# Reading an antibody interface with an AsnC family regulator

The target is an AsnC family transcriptional regulator from Phyllobacteriaceae: MKTVFVQLQCVPGQTYAVADELYEREVASELYSTSGDYDLMMKIYIEDDVDIGKFINENVANVPGIVRSLTTLTFKAF

The starting antibody Fv, numbered sequentially along each chain: VH: QVQLVQSGAEVKKPGASVKVSCKAFGYTFTDHYMHWVRQAPGQGLEWVGWISPSTGRTRYAQKFQGRVTMTRDTSISTAYMELSRLRSDDTAVYYCARVLIFLVGGIDSWGQGTMVTVSS VL: DIQMTQSPSSVSASVGDRVTIACQASQYSGGYYNWYQQRPGKAPQLLIYAISKLHSGVPSRFSGSGSGTDFTLTINSLQPEDFATYYCQQRKKGVHTFGGGTKLEIK

Structure prediction before any mutation:
Amino acid sequence: MKTVFVQLQCVPGQTYAVADELYEREVASELYSTSGDYDLMMKIYIEDDVDIGKFINENVANVPGIVRSLTTLTFKAF
Amino acid sequence: QVQLVQSGAEVKKPGASVKVSCKAFGYTFTDHYMHWVRQAPGQGLEWVGWISPSTGRTRYAQKFQGRVTMTRDTSISTAYMELSRLRSDDTAVYYCARVLIFLVGGIDSWGQGTMVTVSS
Amino acid sequence: DIQMTQSPSSVSASVGDRVTIACQASQYSGGYYNWYQQRPGKAPQLLIYAISKLHSGVPSRFSGSGSGTDFTLTINSLQPEDFATYYCQQRKKGVHTFGGGTKLEIK
Repeated sequence: MKTVFVQLQCVPGQTYAVADELYEREVASELYSTSGDYDLMMKIYIEDDVDIGKFINENVANVPGIVRSLTTLTFKAF
Repeated sequence: QVQLVQSGAEVKKPGASVKVSCKAFGYTFTDHYMHWVRQAPGQGLEWVGWISPSTGRTRYAQKFQGRVTMTRDTSISTAYMELSRLRSDDTAVYYCARVLIFLVGGIDSWGQGTMVTVSS
Repeated sequence: DIQMTQSPSSVSASVGDRVTIACQASQYSGGYYNWYQQRPGKAPQLLIYAISKLHSGVPSRFSGSGSGTDFTLTINSLQPEDFATYYCQQRKKGVHTFGGGTKLEIK
């Protein structure tokens, strides 16, 4: 399993609708509303043999109301 | 203190409807998804569905599709579950339950339960 | 739909024993697992979320572990108040599924 963080910027006024769709899809292990340049922060566990870019495009990026996303791969947990 | 206070026990005849209320205290009602879970006497837990209090979006277990409606009134921090066309196997304790924190958090606060008895 | 098989359905143990309860999903889905305790006549209470994270106020004698489709709840040094029914839960695609429960009886 690979751990991936994804930050999402949402269309103004649509953050909760985006969160509800992601909640229903159960893509994220954790999902938070955040301050700053992004509106949502999510943590995802992805299987080792899965293409991360394809997974994000198919399960996250197609949610209506997302303006942009930032995917951060991880190397080591402390 | 987080507290979920449910409406009192109900006795209904087959074919009737029941509406159970769940009033939330001690937290911001719109920040947490609300679930409904039931438990028939002597049986295990069965998920009924959830509602987003902020948007009103719902998801129901397939077993209850077409018979259950979940709503909320954010002005009084109250969630509702209405189950229609009741039958005797709907006899159960119905719990409202709050999710700990978005998605992966389990259900961390449960109401006291509402006994719904369906008998002829 | 994912089915959750919980075993054993009941177990008898003595105070101080180590007890392990298993939960198995019918297929791997990347879903997340929680554990609940229900004492007689009470609402369920969260013990463990996200496979292994202890909920606030849960004693450290409880632990969760697992991967893939196989997950366990372990109680080290069983106490009298641990007499209860335990449920696992998985969340996937907006559907929540509970295991059938494990009744823990104290000898």

All structures and binding outcomes here are computed rather than measured.

## The heavy chain along the target helix

Is it good or bad for binding to change heavy-chain tyrosine 33 to lysine and light-chain tyrosine 28 to phenylalanine? Bad, according to the prediction. Heavy-chain Tyr33 hydrogen-bonds to target Asp20 and lies against it and Tyr23, while light-chain Tyr28 touches target Glu47. The mutant has no reliable pose, so its contacts are unknown, and the starting design stays.

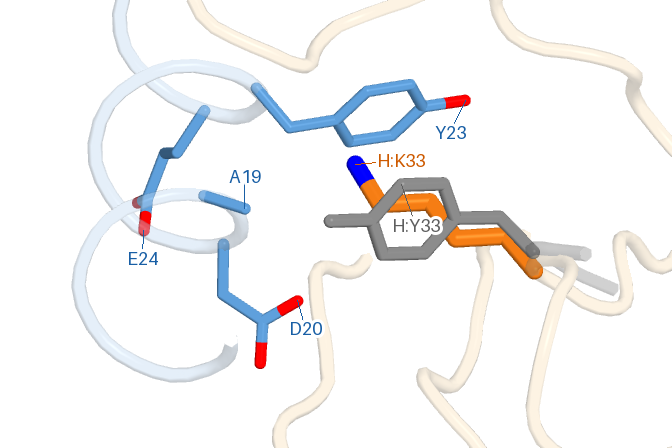
Heavy-chain tyrosine 33 to lysine, overlaid on the earlier pose near target Asp20 and Tyr23, with the old side chain gray, the new one orange and the target blue. Throughout, dashed lines are the polar contacts of just the one model drawn; a bond that most other predictions lack is treated as absent in the text.

Would changing heavy-chain arginine 59 to lysine and light-chain valine 95 to glutamate give a firmer hold? Yes, the predicted hold is firmer, and both mutations are kept. Heavy-chain Lys59 preserves the arginine's salt bridge and packing with target Glu24. Light-chain Val95 only grazes target Glu26, and the glutamate makes no lasting contact. These contacts do not explain the gain.

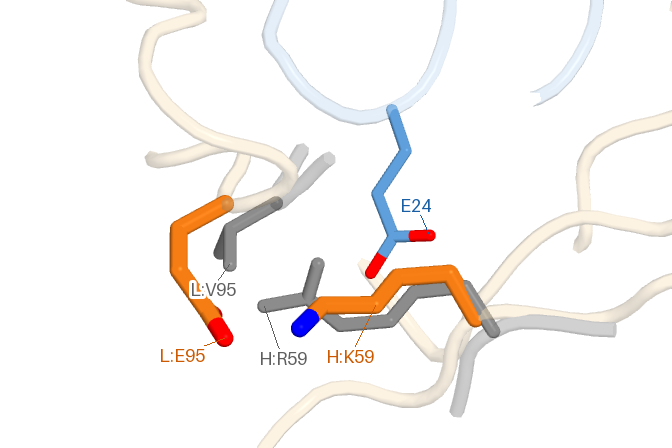
Heavy-chain arginine 59 to lysine and light-chain valine 95 to glutamate, with target Glu24.

True or false: changing heavy-chain serine 52 to tyrosine and lysine 59 back to arginine favors binding? False; predicted binding is far worse than in the best design so far. Heavy-chain Ser52 hydrogen-bonds to target Asp20, and heavy-chain Lys59 pairs with target Glu24. The mutant cannot be placed with confidence. A large ring may fit poorly at 52 in this pose, but its effect cannot be separated from the reversion.

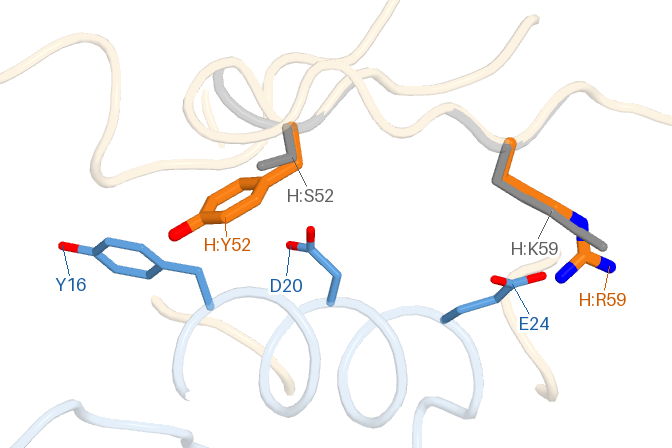
Heavy-chain serine 52 to tyrosine and lysine 59 to arginine, overlaid on the earlier pose near target Asp20 and Glu24.

## The CDR3 loops

What happens on changing heavy-chain leucine 100 to aspartate and valine 104 to leucine? Predicted binding rises sharply, and both mutations carry forward. Position 100 has no steady contact before or after. Heavy-chain Val104 rests on target Tyr23, Ala28 and Ser29, whereas the longer leucine covers Ala28, Ser29 and Glu30, further along the strand.

The pose also shifts. Heavy-chain Asp31 meets target Tyr16 and heavy-chain Tyr33 gains a hydrogen bond to target Glu24, while heavy-chain His35 and Trp50 lose contacts with the helix. The benefit may come from this reseating as a whole.

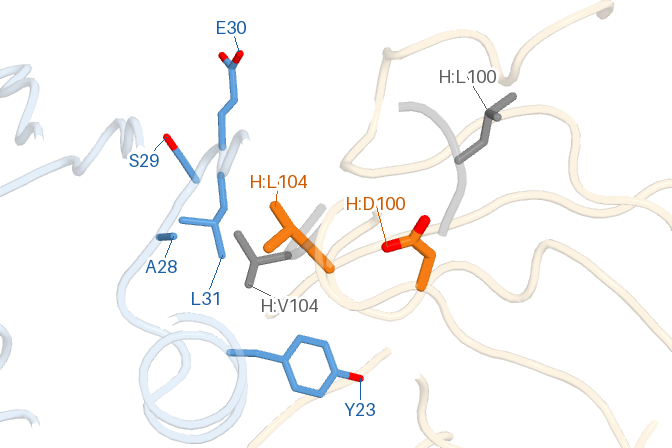
Heavy-chain valine 104 to leucine and leucine 100 to aspartate, with target Ala28, Ser29 and Glu30.

Does affinity improve on changing light-chain arginine 91 to glycine and lysine 92 to glutamine? No, computed affinity falls steeply. Light-chain Arg91 hydrogen-bonds to the backbone of target Tyr23, forms a salt bridge with Glu26 and packs against both. Light-chain Lys92 merely brushes that glutamate. No dependable pose emerges, but losing the arginine is the likelier cause, since glycine has no side chain to take over.

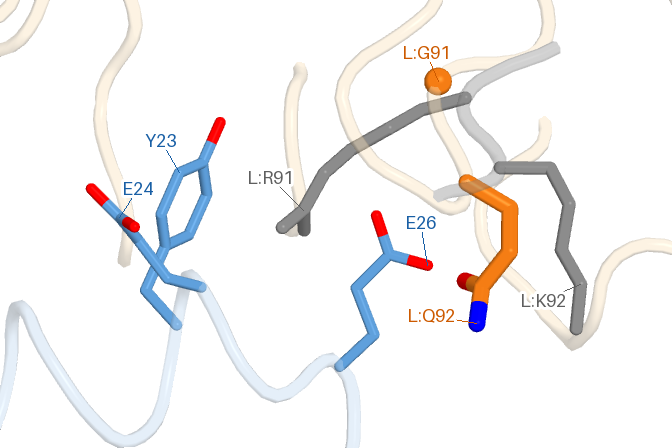
Light-chain arginine 91 to glycine and lysine 92 to glutamine, overlaid on the earlier pose near target Tyr23 and Glu26.

Would you agree that changing heavy-chain phenylalanine 102 to valine and glycine 105 to tyrosine makes a better binder? The prediction disagrees: it binds worse. Heavy-chain Phe102 spans target Tyr16 and Ala19 on the helix and Leu31, Tyr32, Ser33 and Leu40 on the strands. Valine touches only target Glu30, probably being too short for that largely hydrophobic pocket. Heavy-chain Gly105 grazes target Tyr23, and its replacement finds no stable partner. The pose shifts, restoring the helix contacts of heavy-chain His35 and Trp50 at the expense of the newer ones.

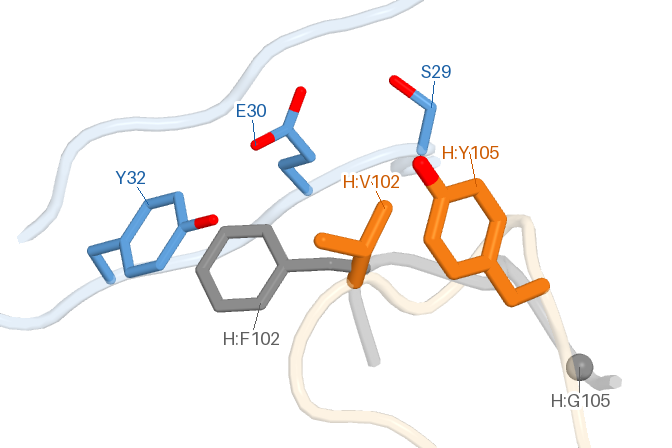
Heavy-chain phenylalanine 102 to valine and glycine 105 to tyrosine near target Glu30 and Tyr32, with the old binder overlaid on the new pose.

## CDR-L1 and CDR-H2

Is changing light-chain tyrosine 32 to methionine and lysine 93 to arginine good or bad? Very bad, as modelled. Light-chain Tyr32 lies against target Glu26 and Ala28 and hydrogen-bonds to their backbones, while light-chain Lys93 bonds to target Glu26 through its own backbone. The mutant's placement is uncertain. Arginine could in principle keep a backbone bond, but methionine lacks the tyrosine's hydroxyl.

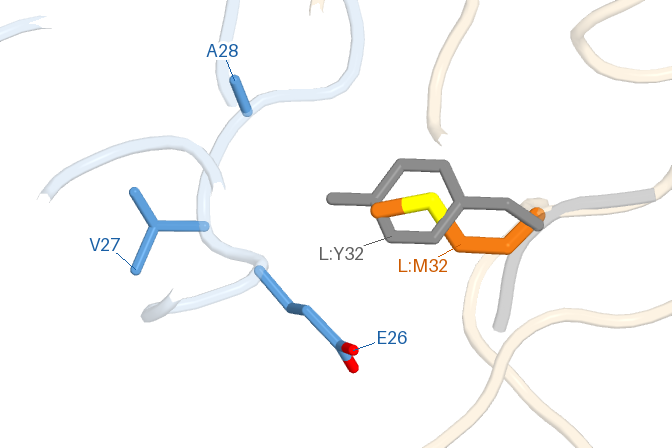
Light-chain tyrosine 32 to methionine, overlaid on the earlier pose near target Glu26 and Ala28.

Would the antibody grip more firmly after changing heavy-chain serine 52 to tyrosine and aspartate 108 to valine? Yes, it is predicted to, and both mutations are kept. In the current pose, heavy-chain Ser52 has no regular contact, whereas tyrosine reaches target Asp20. Position 108 has no steady partner either way. Heavy-chain Arg57 gains a salt bridge to target Asp20, although heavy-chain Tyr33 and Val99 lose packing against target Glu24 and Tyr23, respectively. The same tyrosine appeared in a losing mutant earlier, so its value seems to depend on the pose or the accompanying mutation.

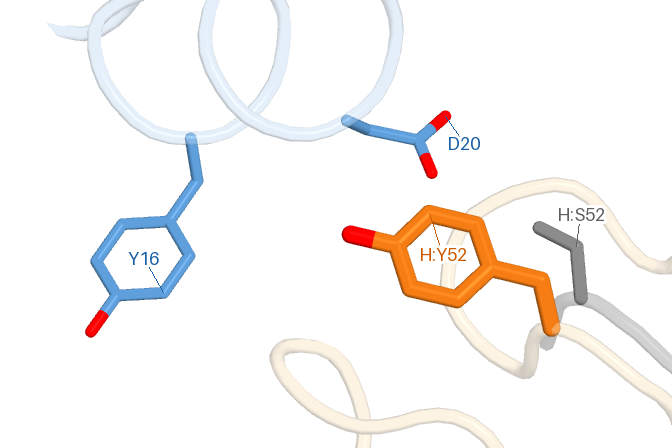
Heavy-chain serine 52 to tyrosine, with target Tyr16 and Asp20.

## CDR-H3 and its neighbors across helix and strands

How does binding respond to changing heavy-chain aspartate 31 to tryptophan and leucine 104 to tryptophan? It is expected to drop sharply. Heavy-chain Asp31 touches target Tyr16, and heavy-chain Leu104 fits against target Ala28 and Ser29. Bulky rings may crowd these sites, though there is no trustworthy pose to confirm it.

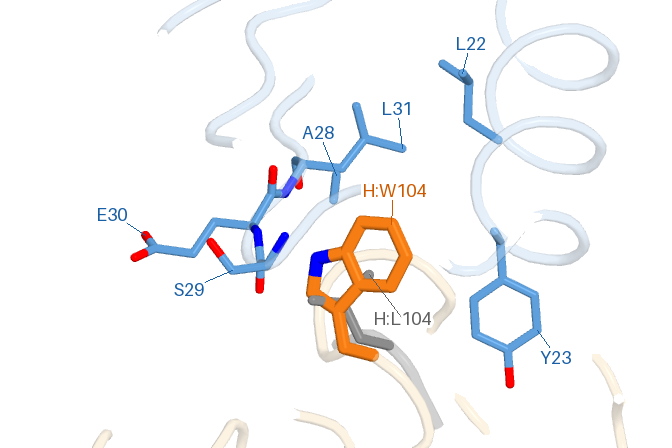
Heavy-chain leucine 104 to tryptophan, with target Tyr23, Ala28 and Ser29.

Is there affinity to gain from changing heavy-chain tyrosine 52 to serine and isoleucine 101 to methionine? No, predicted affinity is much lower. Serine trades packing against target Asp20 for a hydrogen bond. Heavy-chain Ile101 covers target Ala19, Asp20 and Tyr23, but methionine meets target Tyr32 instead, in a shifted pose. Heavy-chain Arg57 swaps target Asp20 for Glu21, and light-chain Tyr32 loses target Glu26. New contacts elsewhere apparently do not compensate.

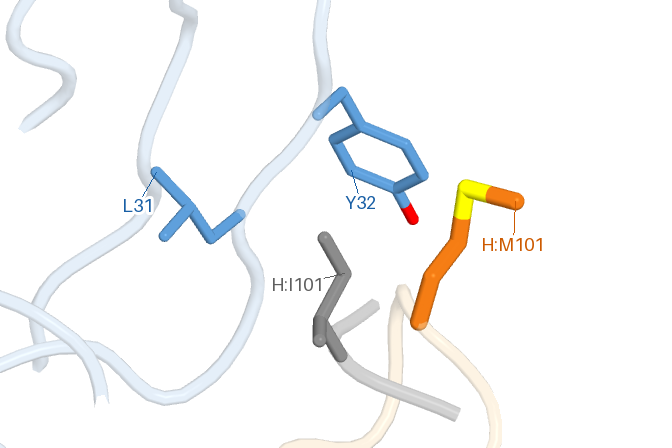
Heavy-chain isoleucine 101 to methionine near target Leu31 and Tyr32, with the old binder overlaid on the new pose.

Suppose someone claims that changing heavy-chain tyrosine 33 to phenylalanine and leucine 104 to aspartate beats the best design so far. Should you agree? No, modelled binding is far worse, with no settled pose. Phenylalanine lacks the hydroxyl that bonds to target Asp20. Aspartate replaces a nonpolar contact with target Ala28 and Ser29, and nearby Glu30 may repel it.

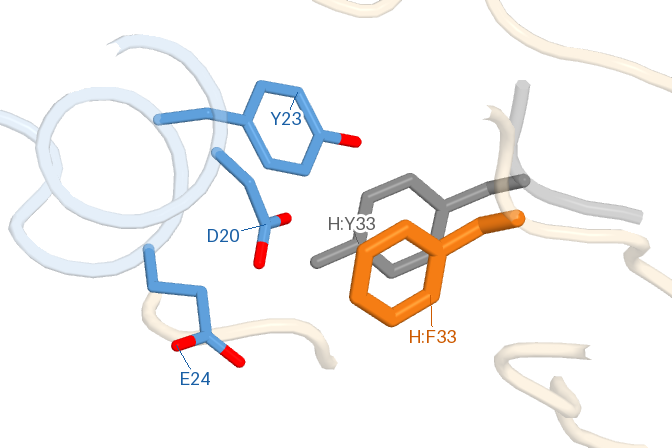
Heavy-chain tyrosine 33 to phenylalanine, overlaid on the earlier pose near target Asp20 and Tyr23.

Good or bad for binding: heavy-chain tyrosine 33 to phenylalanine with isoleucine 101 to phenylalanine? Bad by a wide margin, the prediction says. Both original residues press against target Asp20 and Tyr23, and the isoleucine also reaches Ala19. The new contacts cannot be read reliably, but the missing hydroxyl, the added bulk or both could be responsible.

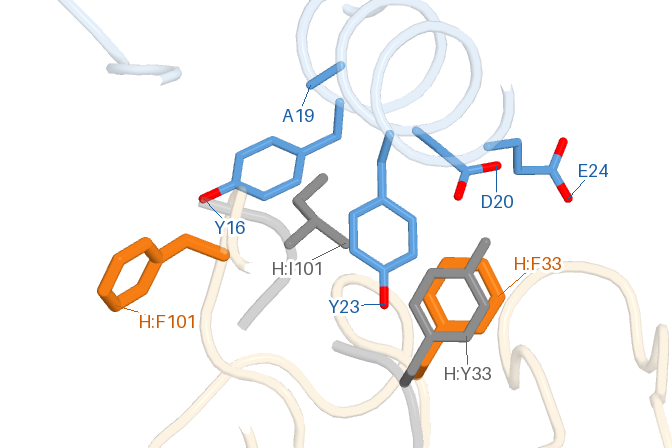
Heavy-chain isoleucine 101 and tyrosine 33 each changed to phenylalanine, overlaid on the earlier pose near target Ala19, Asp20 and Tyr23.

Would changing heavy-chain leucine 104 to lysine and light-chain lysine 53 to tyrosine tighten the hold? No, the computed hold is far weaker, and the pose is unresolved. The first mutation puts a charge where leucine meets target Ala28 and Ser29. The second removes a positive side chain lying against target Glu30. Either could be costly.

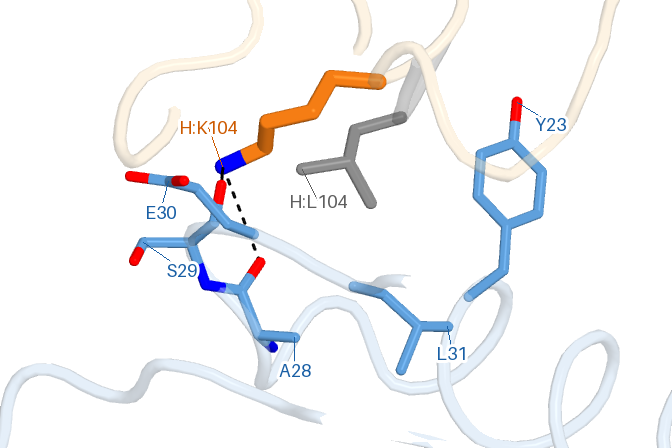
Heavy-chain leucine 104 to lysine, with target Ala28, Ser29 and Glu30.

True or false: heavy-chain leucine 104 to lysine favors binding when paired with light-chain glycine 94 to tyrosine? False; the pair is predicted to disfavor it strongly. The leucine on target Ala28 and Ser29 is again replaced. Light-chain Gly94 bonds to target Glu26 through its backbone, a geometry that tyrosine might disturb. Without a convincing pose, neither mutation can be singled out.

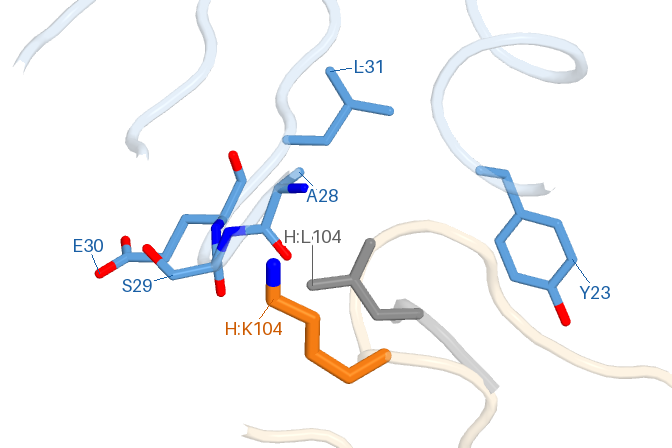
Heavy-chain leucine 104 to lysine, overlaid on the earlier pose near target Ala28 and Ser29.

What follows from changing heavy-chain tyrosine 52 to arginine and phenylalanine 102 to proline? Predicted binding falls a long way, and no clear pose is found. One lost ring rests on target Asp20, and the other fills the pocket between helix and strands. Proline probably cannot fill that space and may also bend the loop.

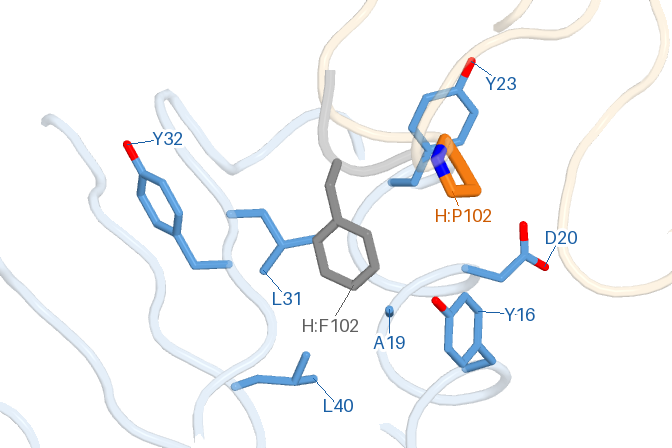
Heavy-chain phenylalanine 102 to proline, overlaid on the earlier pose near target Tyr16, Leu31 and Leu40.

Does changing heavy-chain tyrosine 52 to lysine and phenylalanine 102 to methionine raise affinity? No, it greatly reduces predicted affinity. Lysine replaces packing against target Asp20 with salt bridges to Asp20 and Glu24, while heavy-chain Arg57 loses its own bridge to that aspartate. Methionine keeps target Leu31 and Ser33 but gives up Tyr16, Ala19, Tyr32 and Leu40. The new charge pairs seem unable to offset the lost packing.

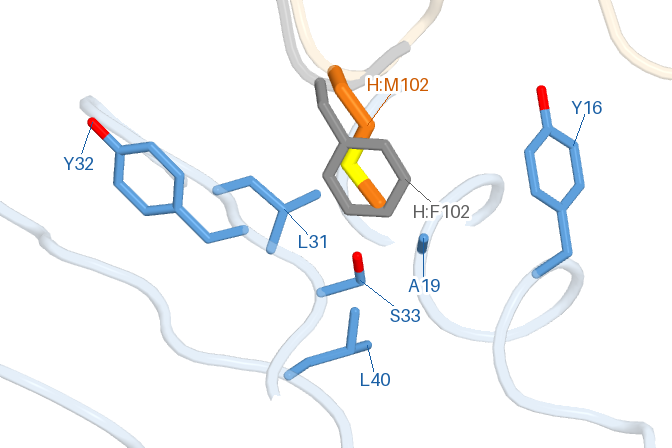
Heavy-chain phenylalanine 102 to methionine, with target Tyr16, Leu31, Ser33 and Leu40.

## The whole interface

The best design overall is predicted to bind far better than the start, with a confidently modelled interface. It carries heavy-chain Tyr52, Lys59, Asp100, Leu104 and Val108, and light-chain Glu95.

Its sequence: VH: QVQLVQSGAEVKKPGASVKVSCKAFGYTFTDHYMHWVRQAPGQGLEWVGWIYPSTGRTKYAQKFQGRVTMTRDTSISTAYMELSRLRSDDTAVYYCARVDIFLLGGIVSWGQGTMVTVSS VL: DIQMTQSPSSVSASVGDRVTIACQASQYSGGYYNWYQQRPGKAPQLLIYAISKLHSGVPSRFSGSGSGTDFTLTINSLQPEDFATYYCQQRKKGEHTFGGGTKLEIK

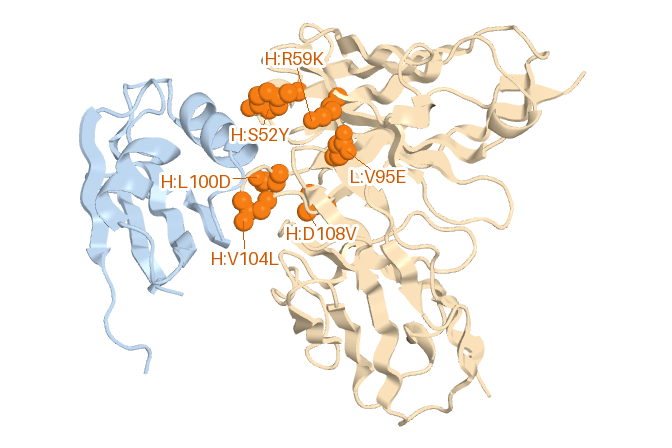
The final complex, with the target pale blue, the binder pale orange and side chains that differ from the start as orange spheres.

The predictions favor a nonpolar center on the heavy chain: aromatic Phe102 between the target's helix and strands, branched Ile101 against the helix, and Leu104 on target Ala28 and Ser29. Along the acidic helix, they favor heavy-chain Tyr33 for its hydrogen bond, Arg57 for its salt bridges and, in this pose, Tyr52 for packing. Around target Glu26, they favor light-chain Arg91 for its charge, Tyr32 for its hydroxyl, and Lys93 and Gly94 for their backbone bonds.

Because the mutations come in pairs, lessons about single positions remain inferences. With that caution, the predictions argue against a smaller, nonaromatic residue at heavy-chain 102, a charge or bulky ring at 104, replacing heavy-chain Tyr33 or Ile101, and removing the light-chain groups that hold the target's loop.